User: How does a nanobody grip a site where an exposed strand, acidic side chains and greasy patches lie side by side? The target is a cupin from Capnocytophaga.

Target: MMTASMLKDVTYKDDKPNVEVILETEFTKEVRIAFKEGQIMKRHKAPRAIVVQVLEGKINFEVGETIYQLNKGDFITLKATIVHELKALENSVVRLSLSKYETQEIEKSKK

Starting nanobody: EVQLVESGGGLVQAGDSLRLSCTASGRPLSRYLVAWFRQAPGKEREFVSVIRSGVALIDYADSVRGRFSISADSAKNTVYLQMNSLKPEDTAVYYCAVPRRISLSSLRDASKYDHWGQGTQVTVSS

A model of the two together, with the target as the first chain:
């Protein structure tokens, strides 16, 4: 049994979002991203599928041509290599769960 | 700016199937959240289904769940709505639409969608 908290001992950086690995399991890497209001995690992509969840605050989550407005408790999942960007509309804490599995085995009906 | 065109509508009998297509020019539909709405005479636009290629996001209105299926073909830049077991109450103009900004609680809200096609008529006779 492994336990951790995304909301305990949160620290922020002045110049960029504070990215910390909080817990790593056999199947996920659990990352906390702490944003001060207005901070941007610029366009990037992950090598495997992710779940991104807002634990505190409010995030504009941009994927392609759509901005998803995520509030506390909201989450979104992306397949590997999908480019995304996050902008914090207020001080925010985000959980990023990175899968250790290839998504191709799960999405066999997609071409 | 994306331009959307629906096609595949027509007059069919109850129990028949139709496949609607939503195509785009200017930009790849794979970069958008794409929804189908429908509007029957004298009624407001009603949510039918939504898809986001590249994420596991597909949803259906309760009235069509199990009968309709939404899918995407990125190579053809097309989103499809397969409509099976059609009923007279499915008679409507069907639109595809995309939003610029949307919350997860508003995916079914037509007022949150910015770009709309011209629509394709589906008529189901009894």
């Amino acid at each position: 049994m492994m336990t951790a908290s995304m909301l305990k001992d949160v620290t922020y950086k002045d110049d960029k979002p504070n990215v910390e690995v909080i817990l790593e399991t056999e199947f996920t890497k659990e990352v906390r991203i702490a944003f001060k209001e207005g901070q941007i995690m610029k366009r990037h992509k992950a090598p495997r599928a992710i779940v991104v969840q807002v634990l505190e605050g409010k995030i504009n989550f941009e994927v392609g041509e759509t901005i998803y407005q995520l509030n506390k408790g909201d989450f979104i999942t992306l397949k590997a290599t999908i480019v995304h960007e996050l902008k914090a509309l207020e001080n925010s804490v985000v959980r990023l769960s990175l899968s250790k599995y290839e998504t191709q085995e799960i999405e066999k009906s997609k071409k | 700016e994306v331009q959307l065109v629906e096609s595949g509508g027509g007059l069919v009998q109850a129990g028949d199937s139709l496949r609607l297509s939503c195509t785009a020019s200017g930009r790849p539909l794979s970069r958008y959240l794409v929804a189908w709405f429908r509007q029957a005479p004298g009624k407001e636009r009603e949510f039918v289904s939504v898809i986001r290629s590249g994420v596991a996001l597909i949803d259906y209105a309760d009235s069509v769940r199990g009968r309709f299926s939404i899918s995407a073909d990125s190579a053809k830049n097309t989103v499809y709505l397969q409509m099976n077991s059609l009923k007279p109450e499915d008679t409507a103009v069907y639109y595809c639409a995309v939003p610029r900004r949307i919350s997860l609680s508003s995916l079914r809200d037509a007022s949150k969608y910015d770009h709309w096609g011209q629509g394709t008529q589906v008529t189901v006779s009894s």

Model: It has to replace the water around polar groups with suitable partners while fitting against nonpolar ones. Every structure and binding outcome here is computed rather than measured. Numbering is sequential along each chain, not an antibody scheme, and residues are the binder's unless labelled as the target's.

User: R52 in CDR2 only grazes target V63, G64 and Y68. What happens to predicted affinity with R52Q?

Model: It rises, and this candidate becomes the running best. Q52 hydrogen-bonds to and rests against target Y68, while S53 gains a backbone hydrogen bond to target K79 and V55 meets target V63. The shorter side chain probably lets the loop settle.

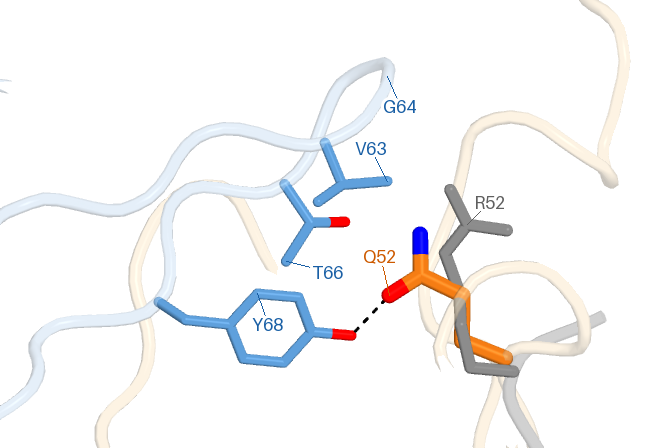
R52Q beside target V63, G64, T66 and Y68, with the old side chain gray, the new orange and the target blue. These views use one predicted model apiece and draw its polar contacts as dashes; only those that persist from model to model count as bonds in the text.

User: R101 in CDR3 leans on target I67. Is predicted binding lower or higher after R101S?

Model: Neither; it is essentially the same, so R101 stays. Serine hydrogen-bonds to target Q69, perhaps offsetting the lost packing.

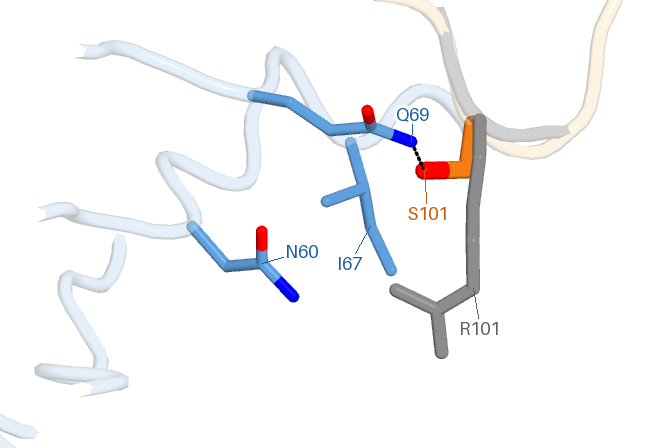
R101S beside target N60, I67 and Q69.

User: In CDR3, R100 hydrogen-bonds to the backbone of target E65 and I67 and lies against the latter; L104 touches target L70 and D74. R100H with L104I would impair recognition: true?

Model: True, as modelled. H100 keeps only the backbone pairing with target I67, and I104 touches target Y68 and L70. Either substitution could be responsible.

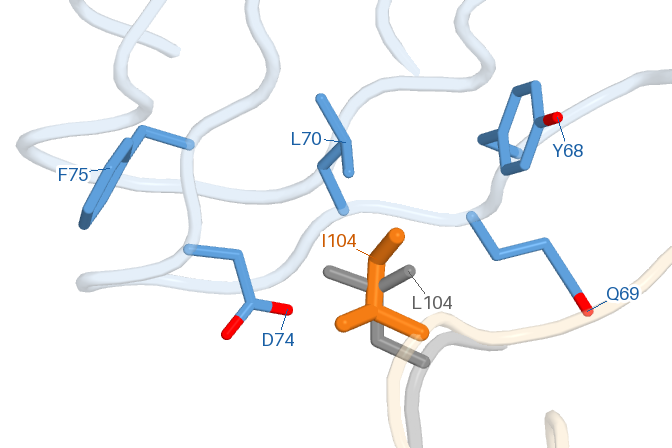
L104I beside target Y68, L70 and D74.

User: I102 pairs its backbone with target I67 and Q69 and touches target Y68. How does I102S, with L104F at the contact with target L70 and D74, stack up against the running best?

Model: Far behind it in predicted binding. No reliable pose emerges, so contacts cannot explain why. Lost nonpolar surface and crowding by phenylalanine are both possible.

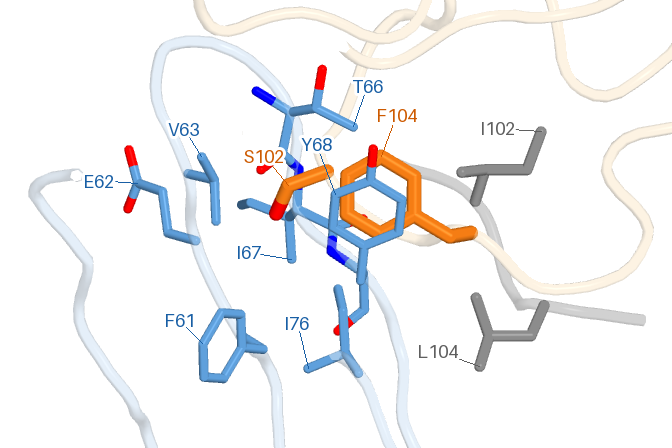
I102S and L104F laid onto the earlier design's pose, near target V63, I67, Y68 and I76.

User: G54 in CDR2 pairs its backbone with target K79. Does G54L make the binder less effective?

Model: No, it is predicted to be about equally effective, and G54 stays. Leucine reaches target V63 and I82, but Q52 loses target Y68 and S53 loses target K79. New packing seems to balance lost hydrogen bonds.

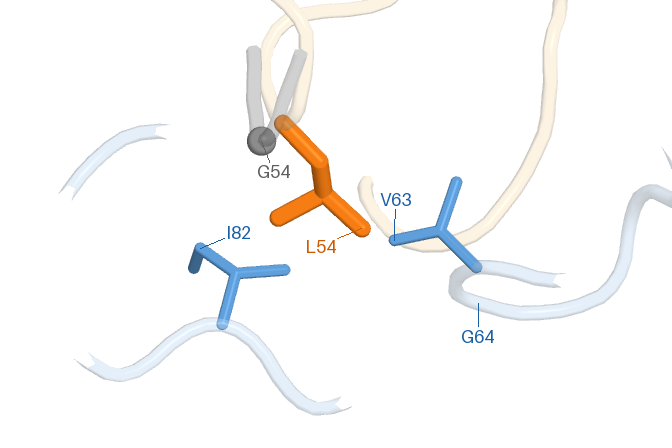
G54L beside target V63, G64 and I82.

User: Q52 hydrogen-bonds to target Y68, and G54 to target K79. What happens to affinity with Q52L and G54Q?

Model: Predicted affinity falls. L52 rests on target Y68 and Q54 on target V63, without either hydrogen bond. S53 and V55 also lose backbone bonds, so the packing probably fails to repay the polar losses.

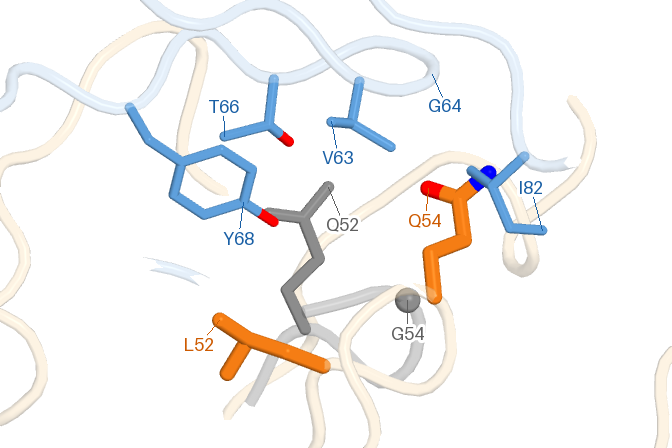
Q52L and G54Q beside target V63, Y68 and I82.

User: Y32 in CDR1 lies against target E65. Is binding lower or higher after Y32I?

Model: Lower, by prediction. I32 still touches target E65, but R31, S53 and V55 each lose contact with part of the site. The aromatic ring may help position both loops.

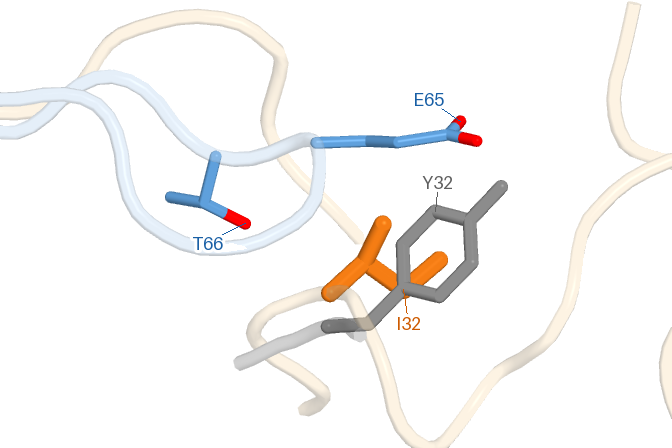
Y32I beside target E65 and T66.

User: R100G removes the side chain that reaches target E65 and I67. It would impair recognition: true?

Model: True, recognition is expected to suffer. Only its backbone pairing with target I67 survives, and V55 loses its bond to target T77. Glycine's flexibility may compound the missing contacts.

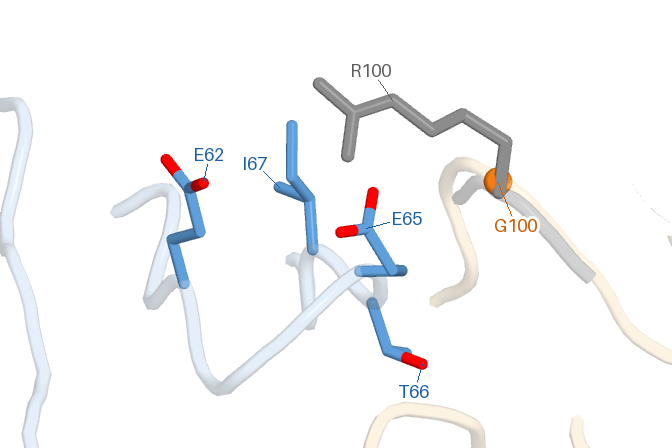
R100G beside target E62, E65, T66 and I67.

User: Y32 touches target E65, and G54 bonds to target K79. How does Y32A with G54L compare with the running best?

Model: Far behind, as computed. L54 meets target V63 and I82, but A32 merely brushes target G64, and R31 loses its hold on target G64 and E65. Since G54L alone is neutral, the missing ring is the likely cause.

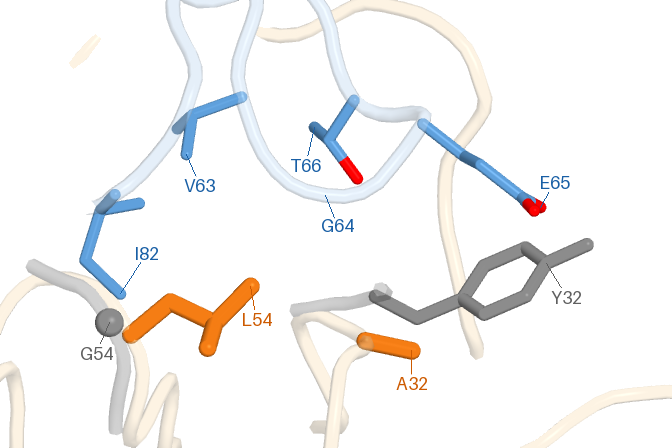
Y32A and G54L beside target V63, G64, E65 and I82.

User: Does Q52Y, replacing the glutamine bonded to target Y68, make the binder less effective?

Model: Yes, far less effective in the prediction. There is no dependable pose to inspect, though the ring may be too bulky here.

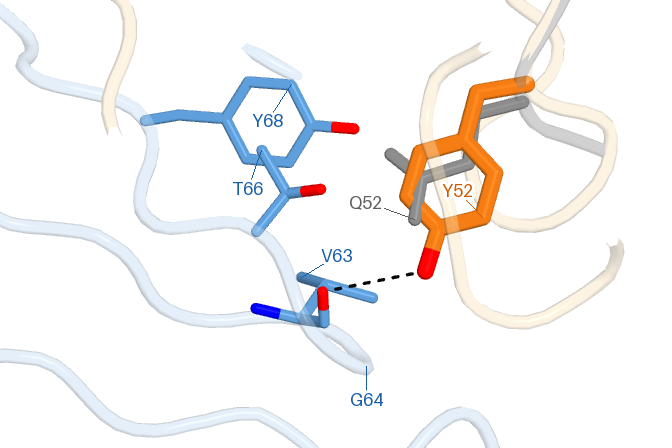
Q52Y beside target V63, G64, T66 and Y68.

User: G54 bonds to target K79, while S103 in CDR3 skims target Q69. What happens to affinity with G54N and S103D?

Model: Predicted affinity rises, and both enter the running best. N54 keeps the backbone bond and adds packing against target I82; D103 still only skims target Q69. Yet Q52 loses its grip on target Y68, and S53 its bond to target K79, so the contacts do not clearly explain the gain or assign credit.

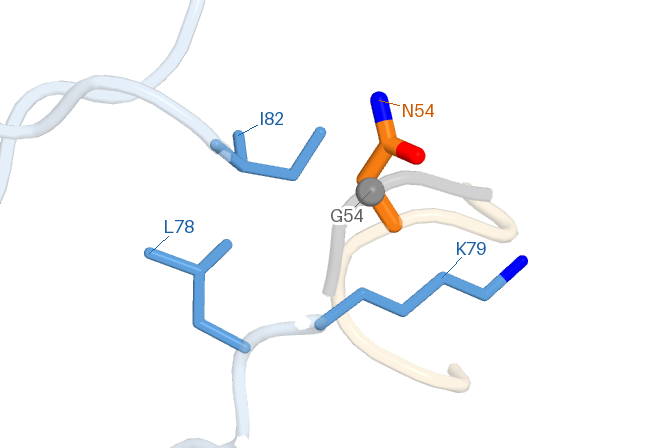
G54N beside target L78, K79 and I82.

User: Q52 now hardly reaches target Y68, and N54 contacts target K79 and I82. Is binding lower or higher after Q52D with N54L?

Model: Higher, by prediction, making this the running best. D52 hydrogen-bonds to target Y68, L54 covers target V63 and I82, and V55 and L104 close onto target Y68. A short acceptor with nonpolar neighbours plausibly suits both the tyrosine's hydroxyl and its ring, though neither substitution is isolated.

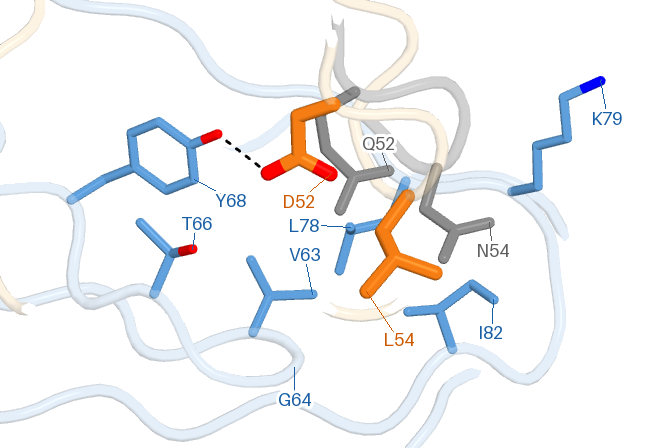
Q52D and N54L beside target V63, Y68, K79 and I82.

User: D52 bonds to target Y68, and R100 now adds a salt bridge with target E62 to its earlier contacts. D52Q with R100G would impair recognition: true?

Model: True, and the predicted loss is large. Q52 scarcely reaches target Y68, G100 retains only backbone pairing, and V55, D103 and L104 lose some packing. Both loops probably loosen together.

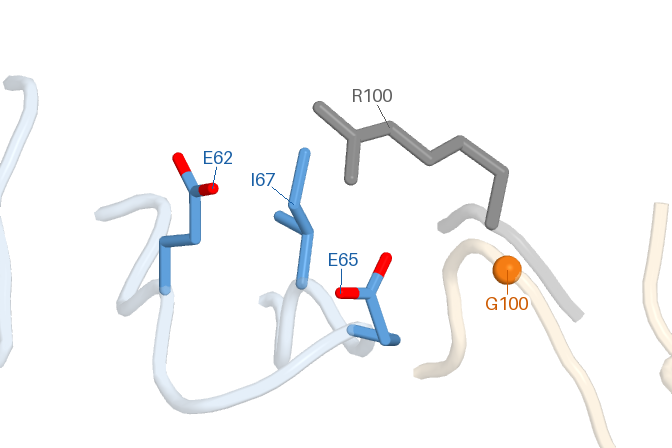
R100G beside target E62, E65 and I67.

User: Y32 rests on target E65, and L54 on target V63 and I82. How does Y32L with L54V stack up?

Model: Behind the running best, as modelled. L32 keeps target E65, V54 trades target I82 for G64, and V55 shifts from target Y68 and I76 to V63. The missing ring, valine's shorter reach or both may matter.

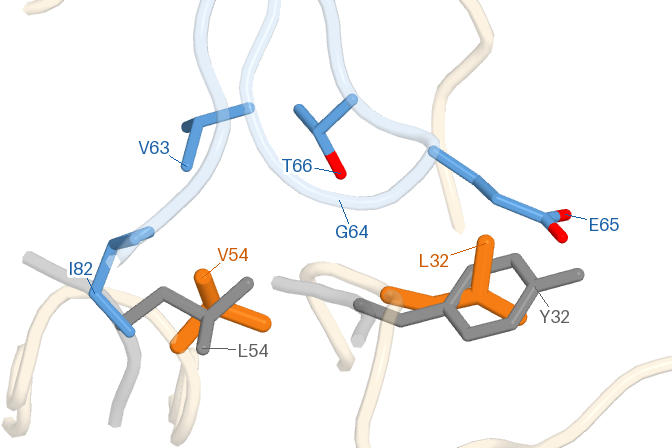
Y32L and L54V beside target V63, G64, E65 and I82.

User: V55 in CDR2 touches target Y68, I76 and L78; R100 engages target E62, E65 and I67. Does V55I with R100V make the binder less effective?

Model: No, predicted binding is about equal, and the running best stands. I55 keeps target Y68 and I76, while V100 keeps only backbone pairing. Valine's preference for strands might preserve that pairing better than glycine does, or I55 might compensate.

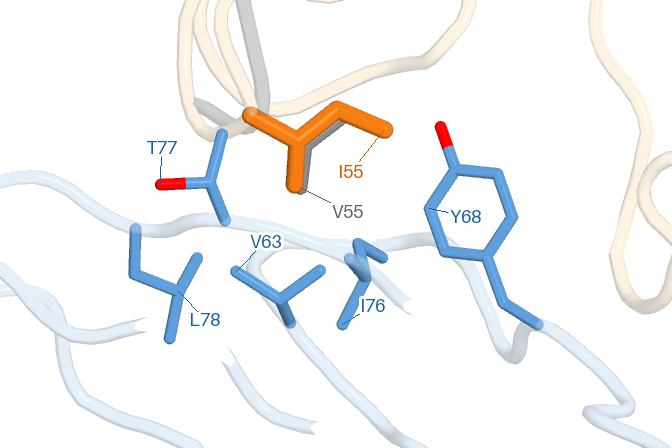
V55I beside target Y68, I76 and L78.

User: R31 in CDR1 touches target G64, forms a salt bridge and backbone bond with target E65, and sits near the positive target R43. A56 in CDR2 has no lasting contact. What happens to affinity with R31D and A56G?

Model: Predicted affinity holds steady, and neither is kept. D31 retains the backbone bond but faces the like charge of target E65, against which R27 now packs. G56 stays unengaged. With both charges nearby on the target, one repulsion may simply replace another.

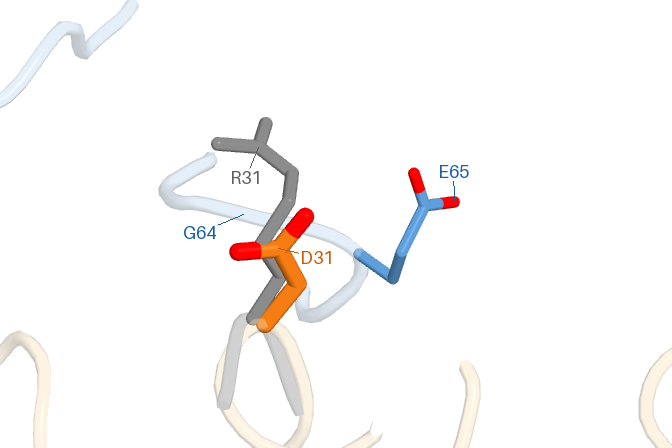
R31D beside target G64 and E65.

User: Which candidate is best overall?

Model: The one carrying R52D, G54L and S103D relative to the start: EVQLVESGGGLVQAGDSLRLSCTASGRPLSRYLVAWFRQAPGKEREFVSVIDSLVALIDYADSVRGRFSISADSAKNTVYLQMNSLKPEDTAVYYCAVPRRIDLSSLRDASKYDHWGQGTQVTVSS

It is predicted to bind far better than the starting nanobody, with moderate confidence in the modelled interface.

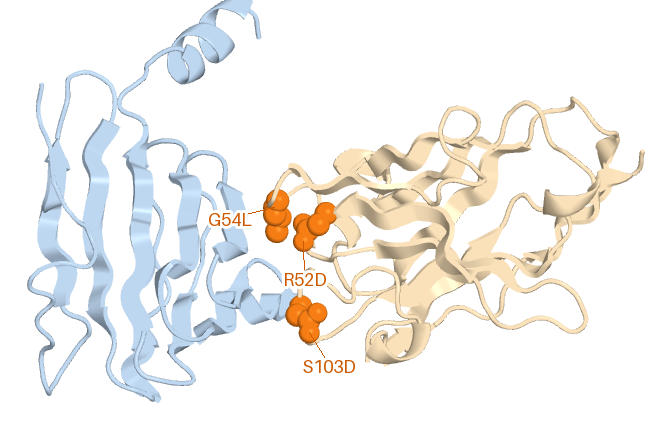
The final complex, with the target pale blue, the binder pale orange and the changed side chains as orange spheres.

User: What does this target want from a binder?

Model: The predictions favor backbone hydrogen bonds along target E65 to Q69, supplied by R31, L33, R100 and I102. Around target Y68 they favor a short hydrogen-bond acceptor at binder position 52 and nonpolar packing from L33, V55, I102 and L104. Alongside D52, L54 suits target V63 and I82. Tyrosine is preferred at 32, and arginine serves well at 100, although valine is tolerated with V55I. Positions 31 and 101 look more permissive, and the separate contribution of D103 is unknown.

They disfavor an aromatic ring at 52, losing the ring at 32, glycine at 100, and combining serine at 102 with phenylalanine at 104.